# A minibinder against a CaMKII association-domain protein

The target is a calcium/calmodulin-dependent protein kinase II (CaMKII) association-domain protein from Actinomycetes, or possibly one domain of it: MHKLTVRSIALTAGAIAALTACADPISGVAQDDPPSPEQVGELFDTWNETLATGDPEAVADLYAPDAVLLPTVSNEVRTDRAGIVDYFTGFLPSKPSAVIEQSVVNVLDADSAIDTGVYRFTMNKPEGQEVVDARYTFVYEKRDGKWLIVNHHSSEMPES

The starting design is a 79-residue minibinder: SEEERRREEIEKTYELLEKIYEENGGSFSKGFLKQPRARRYFEKALKLLEKYEENGEKIDEVDFRILLIYRENLINLLQ

This is the structural model for those sequences.
């Protein structure tokens, strides 16, 4: 057991992050560059982290005002903010968390990208913990400097 | 207690990160965890643990859930 080594690293992780963050992007020009696949993957991480807040309004804020959500566990396609908030109001009490099984990113241009793959949700139900595998598509568009989900489709695996 | 449970899970997370660190050369060289997503999750988990230590070994519910998300994703990616 050597928790002391990692704990020492945790105490200095801020210095490491500061060193990696001190590279300034090229101002003005970098604003028009396409995102890397890694940067697109960070958008999913933000979505997943936001689920942990338990706040359906916070999750809905990640979606564009005109976004469309096709959720795994509802027959209703959500075409406005109220519908998206309604879905997450029902979903978040189970304290869902996702684990990425597969992610394939397609960067379309400086302002748009698609992340497609498989995630596994773990959810707390009265009957016990439930696991759901789903295939997903996230379509992102940058609007006024902010990356938003414009389309999200999530479907249960046919043999899960 | 919930606080006691969180402390137990924090210690398990340190144990996992220590194992990953040692199995990957025991240094943060540029080649540490060659898979970018795994490296990102390792770094994010460390950031939350830094916050935990700075706050006197206290973590709120949201940060705790986020830490576990990164832990589970790390486990999955490195299998």
């Amino acid at each position: 057991m050597h928790k002391l080594t990692v704990r020492s690293i945790a105490l200095t992780a801020g210095a490491i992050a500061a060193l990696t963050a001190c590279a300034d992007p090229i101002s003005g020009v970098a604003q028009d560059d396409p995102p890397s696949p890694e940067q697109v993957g960070e958008l999913f991480d933000t979505w997943n982290e936001t689920l942990a807040t338990g706040d359906p309004e916070a999750v809905a804020d990640l979606y564009a005002p005109d976004a469309v959500l096709l959720p795994t566990v509802s027959n209703e396609v959500r075409t406005d903010r109220a519908g998206i908030v309604d879905y997450f109001t029902g979903f978040l009490p189970s304290k869902p968390s996702a684990v990425i099984e597969q992610s394939v990113v397609n960067v379309l241009d400086a302002d748009s990208a698609i992340d497609t793959g498989v995630y596994r949700f773990t959810m707390n139900k009265p009957e016990g913990q439930e696991v759901v595998d789903a295939r997903y598509t996230f379509v992102y568009e940058k609007r006024d400097g902010k990356w938003l989900i414009v389309n999200h489709h999530s479907s249960e695996m046919p043999e899960s | 207690s919930e606080e006691e449970r969180r402390r137990e899970e924090i210690e398990k997370t340190y144990e996992l990160l220590e194992k990953i660190y040692e199995e990957n050369g025991g240094s943060f060289s540029k080649g540490f965890l060659k898979q970018p997503r795994a490296r990102r999750y390792f770094e994010k988990a460390l950031k939350l643990l830094e916050k935990y230590e700075e706050n006197g070994e206290k973590i709120d519910e949201v940060d705790f859930r986020i830490l576990l998300i990164y832990r589970e994703n790390l486990i999955n990616l490195l299998q």

The site has three parts. A largely hydrophobic stretch of the target, Thr5 to Thr20, meets binder helices 1 and 2. An acidic target helix presents Glu38, Glu42, Asp45 and Glu49 to binder helices 2 and 3. Beside it, a target loop and strand, Lys95 to Glu101, offer backbone groups to helix 3.

All structures here are predictions, and every change in binding is computed from them rather than measured. Mutations are always in the binder, and each variant is built on and compared with the incumbent, the best design so far.

## Helix 3 and the target strand

The first variant combines Tyr14Ala, Asn73Ile and Asn76Ser. Tyr14 rests on target Val6, Arg7 and Ala10. Both asparagines touch target Val99 and hydrogen-bond to the strand backbone, Asn73 at Ala98 and Ile100, Asn76 at Ile100. The modelled interface deteriorates sharply, and the binder can no longer be placed reliably. Losing either the ring or the amides could be responsible.

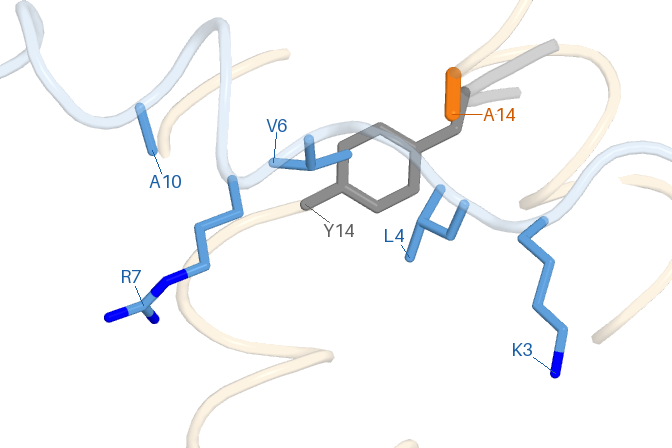
Tyr14Ala, with the old side chain in gray, the new one in orange, and target residues including Val6, Arg7 and Ala10 in blue. In every panel, a dashed line is a polar contact in that particular model; only those that persist from model to model count as bonds in the text.

Arg65Lys replaces an arginine that lies against target Ala52 and Lys95 and hydrogen-bonds to the backbone of both, as well as that of Pro96. The predicted loss is large, with no dependable pose. Since the charge is preserved, what probably matters is the guanidinium group, which can bridge carbonyls on the target's helix and loop in a way that lysine's single amine cannot easily copy.

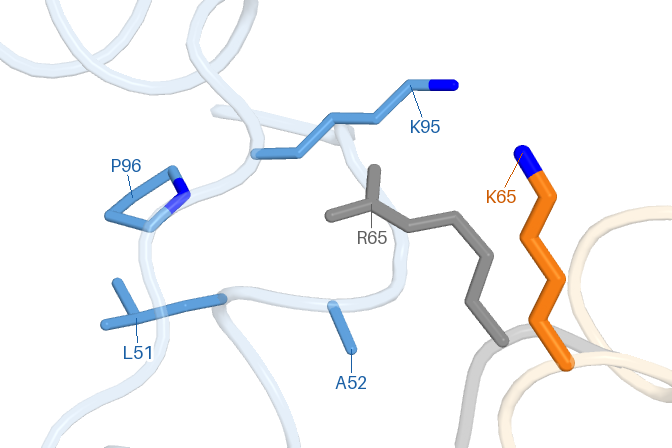
Arg65Lys beside target Leu51, Ala52, Lys95 and Pro96.

Asn73Gln adds a methylene to the side chain that bonds to the backbone of target Ala98 and Ile100. Computed binding goes down. Glutamine keeps its contacts with target Val99 and Ile100 but lets go of Ala98, while binder Arg65 loses its bond to target Pro96. The longer amide seems to fit the strand's spacing less well.

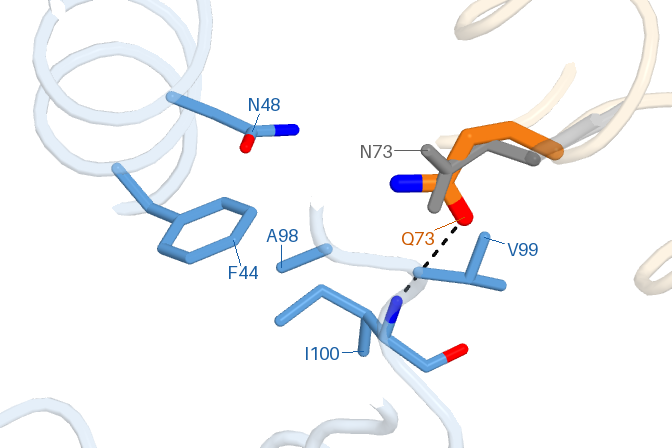
Asn73Gln with target Asn48, Ala98, Val99 and Ile100.

Ile69Trp enlarges a residue seated against target Asn48 and Ser97. The modelled interaction gets much weaker, and no trustworthy complex emerges. An indole is probably too bulky for this spot between the target's helix and strand.

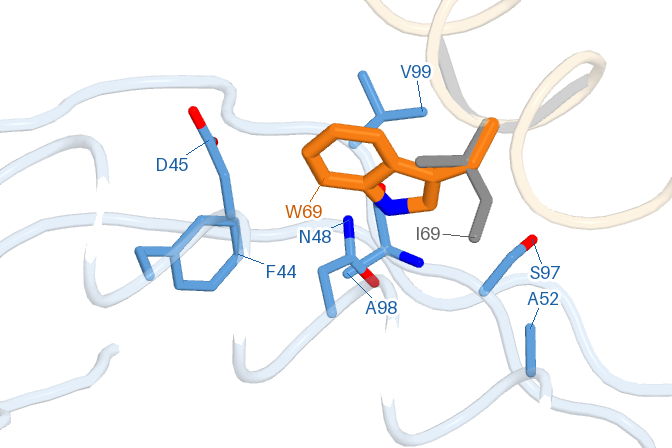
Ile69Trp overlaid on the earlier design's pose, near target Asn48, Ala52 and Ser97.

## The acidic helix and the edges of the site

Tyr70Glu replaces a tyrosine that both leans on target Glu49 and hydrogen-bonds to it. The mutation is expected to hurt. The new carboxylate sits close to that same glutamate, and the binder shifts, giving up some helix 1 contacts with target Val6 and Arg7. Charge repulsion and the missing ring are the likely causes.

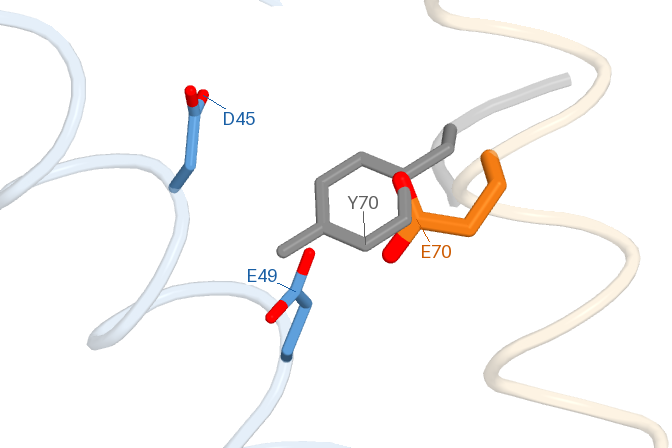
Tyr70Glu opposite target Asp45 and Glu49.

On helix 1, Glu15Asn changes a residue that rests against target Lys3. The modelled interface improves, and this variant becomes the incumbent. Asn15 has no persistent partner on the target, while binder Lys47 picks up a contact with target Ile16. The contacts do not clearly explain the gain, though the original one is apparently dispensable.

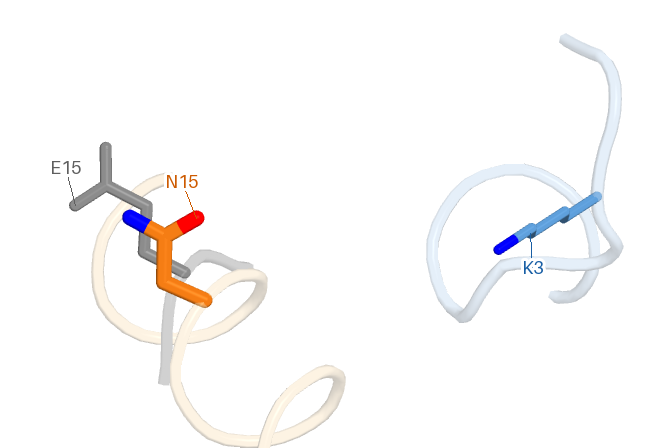
Glu15Asn near target Lys3.

Asn73Trp puts an indole in place of the amide that holds the target backbone at Ala98 and Ile100. Computed binding falls steeply, leaving the binder's position uncertain. Taken with the glutamine result, this suggests that the strand calls for a short side chain able to both donate and accept hydrogen bonds.

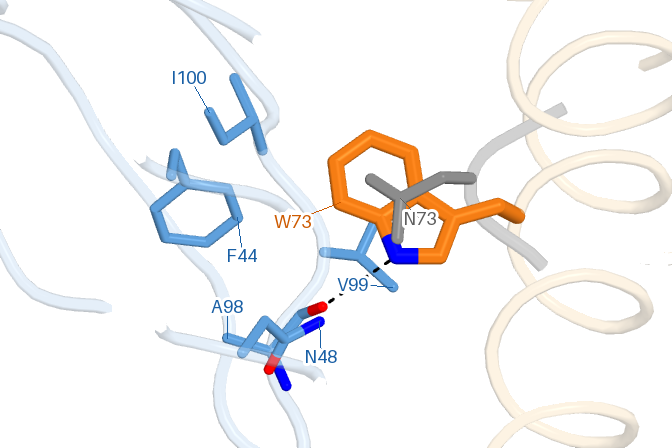
Asn73Trp with target Phe44, Asn48 and Ala98 to Ile100.

## Helix 2 and its neighbors

Tyr41Leu and Phe42Leu remove adjacent rings. Tyr41 lies against target Asp45 and hydrogen-bonds to it, whereas Phe42 only grazes target Val6 and Leu19. A large predicted loss follows, without a reliable docking arrangement. Leucine cannot replace the hydroxyl's bond, and either ring may also support the binder's own fold.

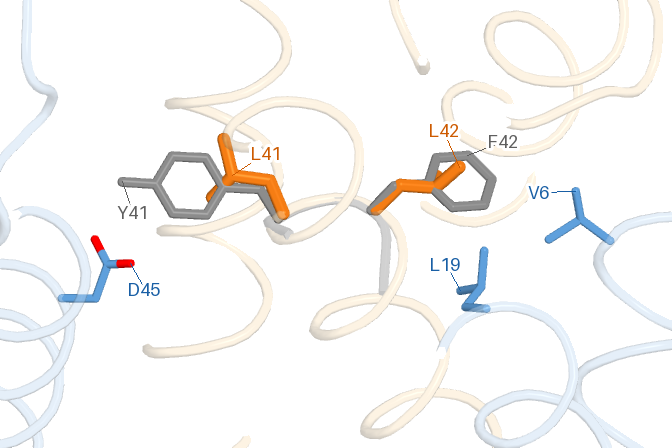
Tyr41Leu and Phe42Leu overlaid on the earlier design's pose, with target Val6, Leu19 and Asp45.

The next variant carries Tyr41Arg, Glu43Val and Glu50Phe, whose original residues touch target Asp45, Leu19 and Ala10, respectively. The modelled interaction becomes far weaker, and there is no credible pose to inspect. Each mutation looks complementary on paper, with a cation near an acid and nonpolar groups near nonpolar ones, but such matching ignores shape. The responsible change cannot be singled out.

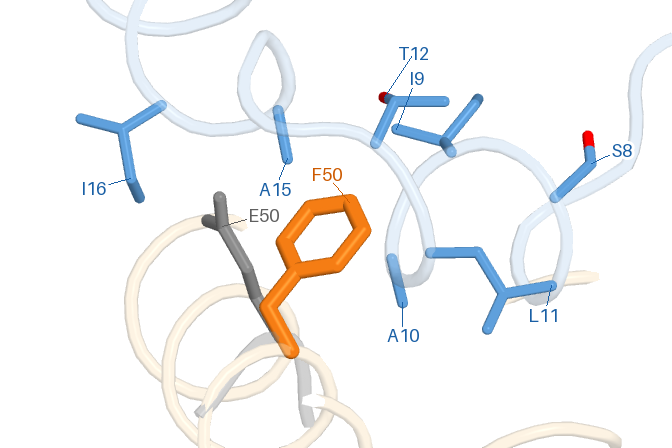
Glu50Phe overlaid on the earlier design's pose, among target residues including Ile9, Ala10, Leu11 and Ile16.

Tyr14Met, Arg65Glu and Asn76Arg alter the two flanking helices. Tyr14 covers target Val6, Arg7 and Ala10, Arg65 bonds to the target backbone at Ala52, Lys95 and Pro96, and Asn76 does so at Ile100. Computed binding drops a long way. In a shifted pose, Met14 retains only target Val6, Glu65 pairs with target Lys95, and Arg76 pairs with target Glu101 while approaching the like charge of target Arg120. The new salt bridges apparently cannot make up for the lost backbone bonds and packing.

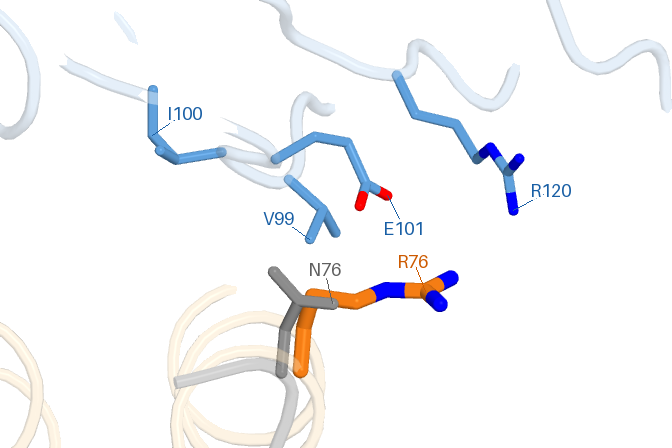
Asn76Arg beside target Val99, Ile100, Glu101 and Arg120.

Phe28Ile, in the loop before helix 2, comes with Glu43Lys. Phe28 touches target Ile9 and Leu19, and Glu43 also meets that leucine. The result is a predicted gain, and both mutations join Asn15 in the incumbent. The binder shifts so that both new side chains lie on target Ile16 and binder Phe42 reaches target Ile9, at the cost of some helix 1 contacts. The hydrophobic stretch may sit more comfortably this way, though neither mutation can be credited alone.

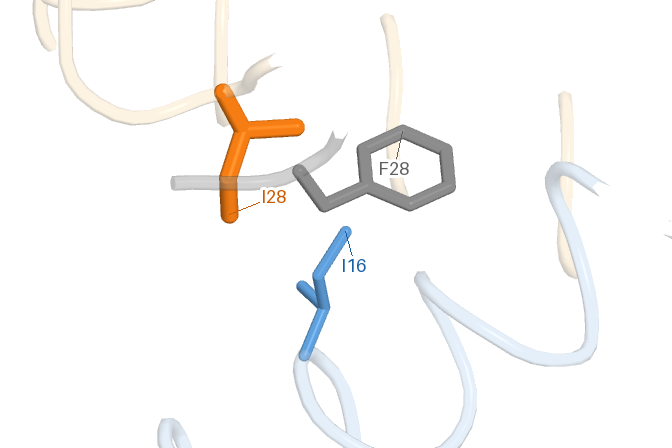
Phe28Ile near target Ile16, with the earlier binder overlaid on the variant's pose.

## Across from target Glu38 to Glu49

Pro36Val and Ile66Lys change residues that rest on target Glu38 and Glu49, respectively. The modelled interface deteriorates badly. Val36 keeps its contact, but Lys66 merely brushes target Glu49 and Ala52 and forms no salt bridge. That points toward lost packing at position 66, although removing the proline could also matter.

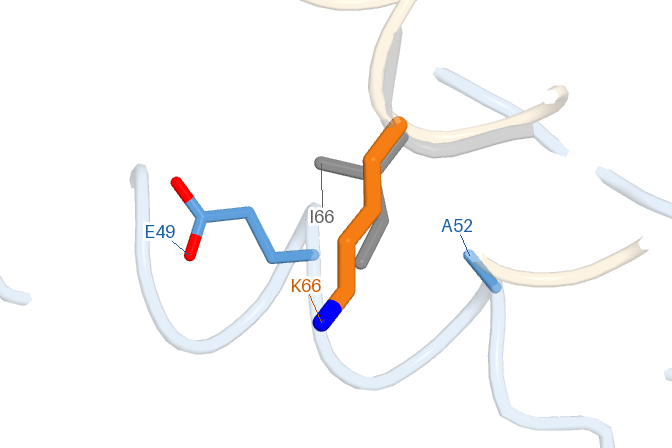
Ile66Lys with target Glu49 and Ala52.

Tyr41His replaces a ring that, in this incumbent, makes only glancing contact with target Asp45 and Ile100. Computed binding goes down, even though His41 hydrogen-bonds to target Asp45. The contacts do not account for this; perhaps the larger ring fills space that histidine leaves open.

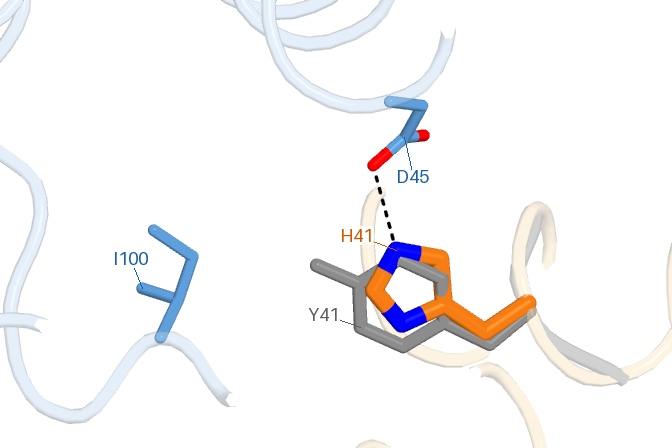
Tyr41His near target Asp45 and Ile100.

Arg37Asn shortens a side chain lying on target Ile100, and Ile66Arg replaces the one against target Glu49. Together they are expected to hurt greatly, and the prediction settles on no clear complex. This fits a preference for a compact nonpolar residue at 66, but neither cation has been tested there alone.

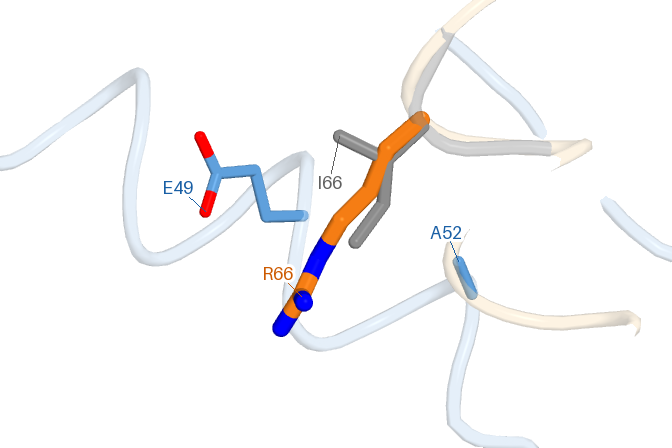
Ile66Arg overlaid on the earlier design's pose, with target Glu49 and Ala52.

Glu11His, Arg40Phe and Glu50Thr come together. Glu11 has no stable target partner at this stage, Arg40 lies along target Glu42 and forms a salt bridge with target Asp45, and Glu50 touches target Ala10. The predicted loss is severe, and the binding mode is unresolved. Putting a phenyl ring in place of a cation on this acidic surface is a plausible cause.

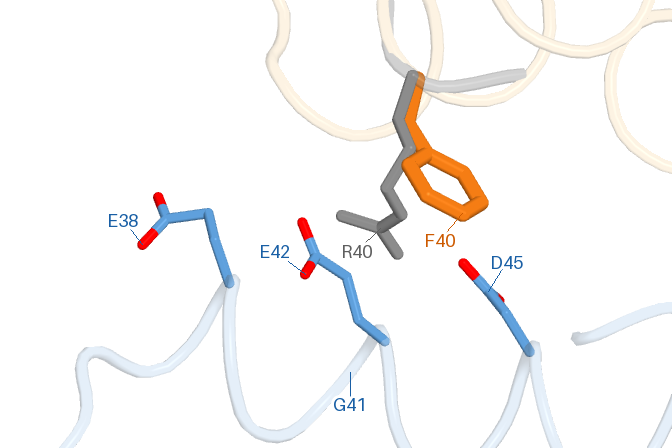
Arg40Phe overlaid on the earlier design's pose, facing target Glu38, Gly41, Glu42 and Asp45.

Arg40Lys changes that arginine alone, keeping a positive charge by target Glu42 and Asp45. The modelled interaction again gets much weaker, with no secure placement of the binder. As at position 65, charge is not enough. Arginine's reach and broad, flat head probably suit the cluster of carboxylates.

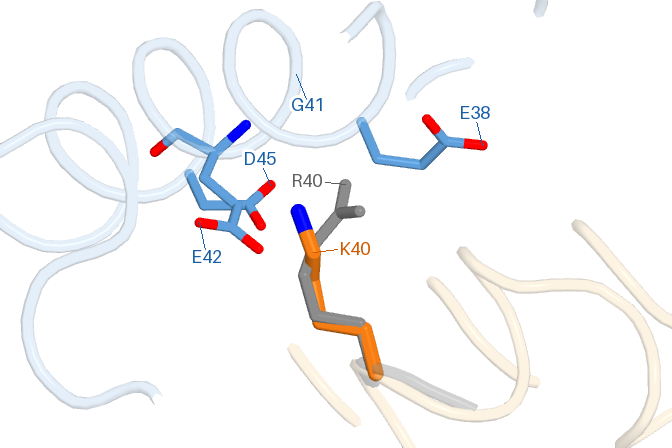
Arg40Lys overlaid on the earlier design's pose, with target Glu38, Gly41, Glu42 and Asp45.

## Both ends of helix 3

Glu57Gly, Val62Ile and Asn76Tyr span helix 3 and the loop leading into it. Glu57 forms a salt bridge with target Lys3, Val62 sits on target Ala52 and Thr53, and Asn76 touches target Val99 while bonding to the backbone of target Ile100. Computed binding goes up, and all three are carried forward.

Gly57 has no lasting target contact, Ile62 keeps valine's partners, and Tyr76 lies across target Val99 and Glu101 without the backbone bond. Elsewhere, binder Glu50 gains a bond to the backbone of target Gly14, and binder Arg65 loses its bond to that of target Lys95. Larger packing surfaces at 62 and 76, or a more flexible loop, may outweigh the lost polar contacts.

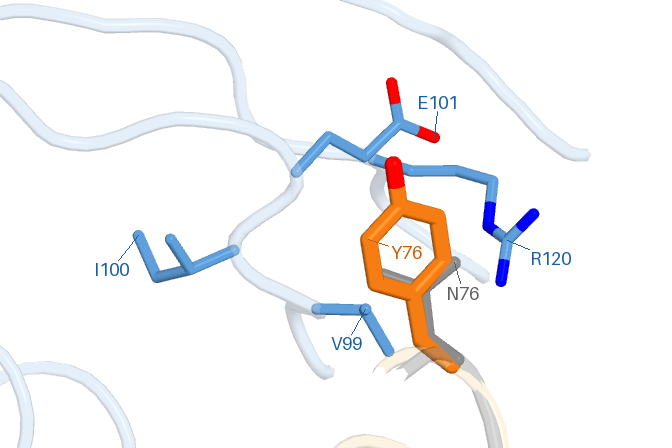
Asn76Tyr beside target Val99, Ile100, Glu101 and Arg120.

## The interface as a whole

The best design carries Glu15Asn, Phe28Ile, Glu43Lys, Glu57Gly, Val62Ile and Asn76Tyr. Its interface is confidently modelled, and its predicted binding is far better than that of the starting design.

Its sequence is: SEEERRREEIEKTYNLLEKIYEENGGSISKGFLKQPRARRYFKKALKLLEKYEENGGKIDEIDFRILLIYRENLIYLLQ

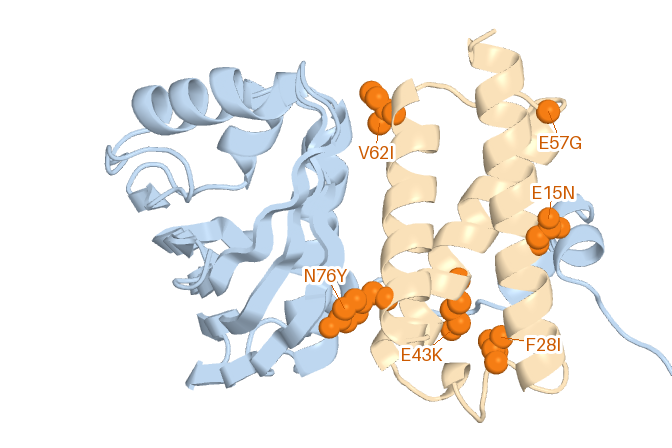
The final complex, with the target in pale blue, the binder in pale orange, and side chains that differ from the start as orange spheres.

The predictions most clearly favor keeping five binder residues, each tested by a single mutation. Arg40 faces the target's acidic cluster around Asp45, and Arg65 holds the target backbone at Ala52 and Pro96. Ile69 fits against target Asn48 and Ser97, Tyr70 offers a ring and hydroxyl to target Glu49, and Asn73 matches the target strand at Ala98 and Ile100. Tyrosine is also preferred to histidine at 41. Less certainly, the predictions favor a branched nonpolar residue at 66 and a ring at 14 over target Val6 and Ala10.

Around this core there is more freedom. The favored combinations place Ile28 and Lys43 along the target's hydrophobic stretch, where they finish against Leu19 and Thr20, with Ile62 and Tyr76 packing at either end of helix 3. Binder contacts from 15 and 57 to target Lys3 appear expendable.

The predictions disfavor lysine in place of either key arginine, tryptophan at 69 or 73, a longer amide at 73, and an acid at 70. Even on this target's acidic face, they reward side-chain shape and hydrogen-bond geometry over simple matching of charges.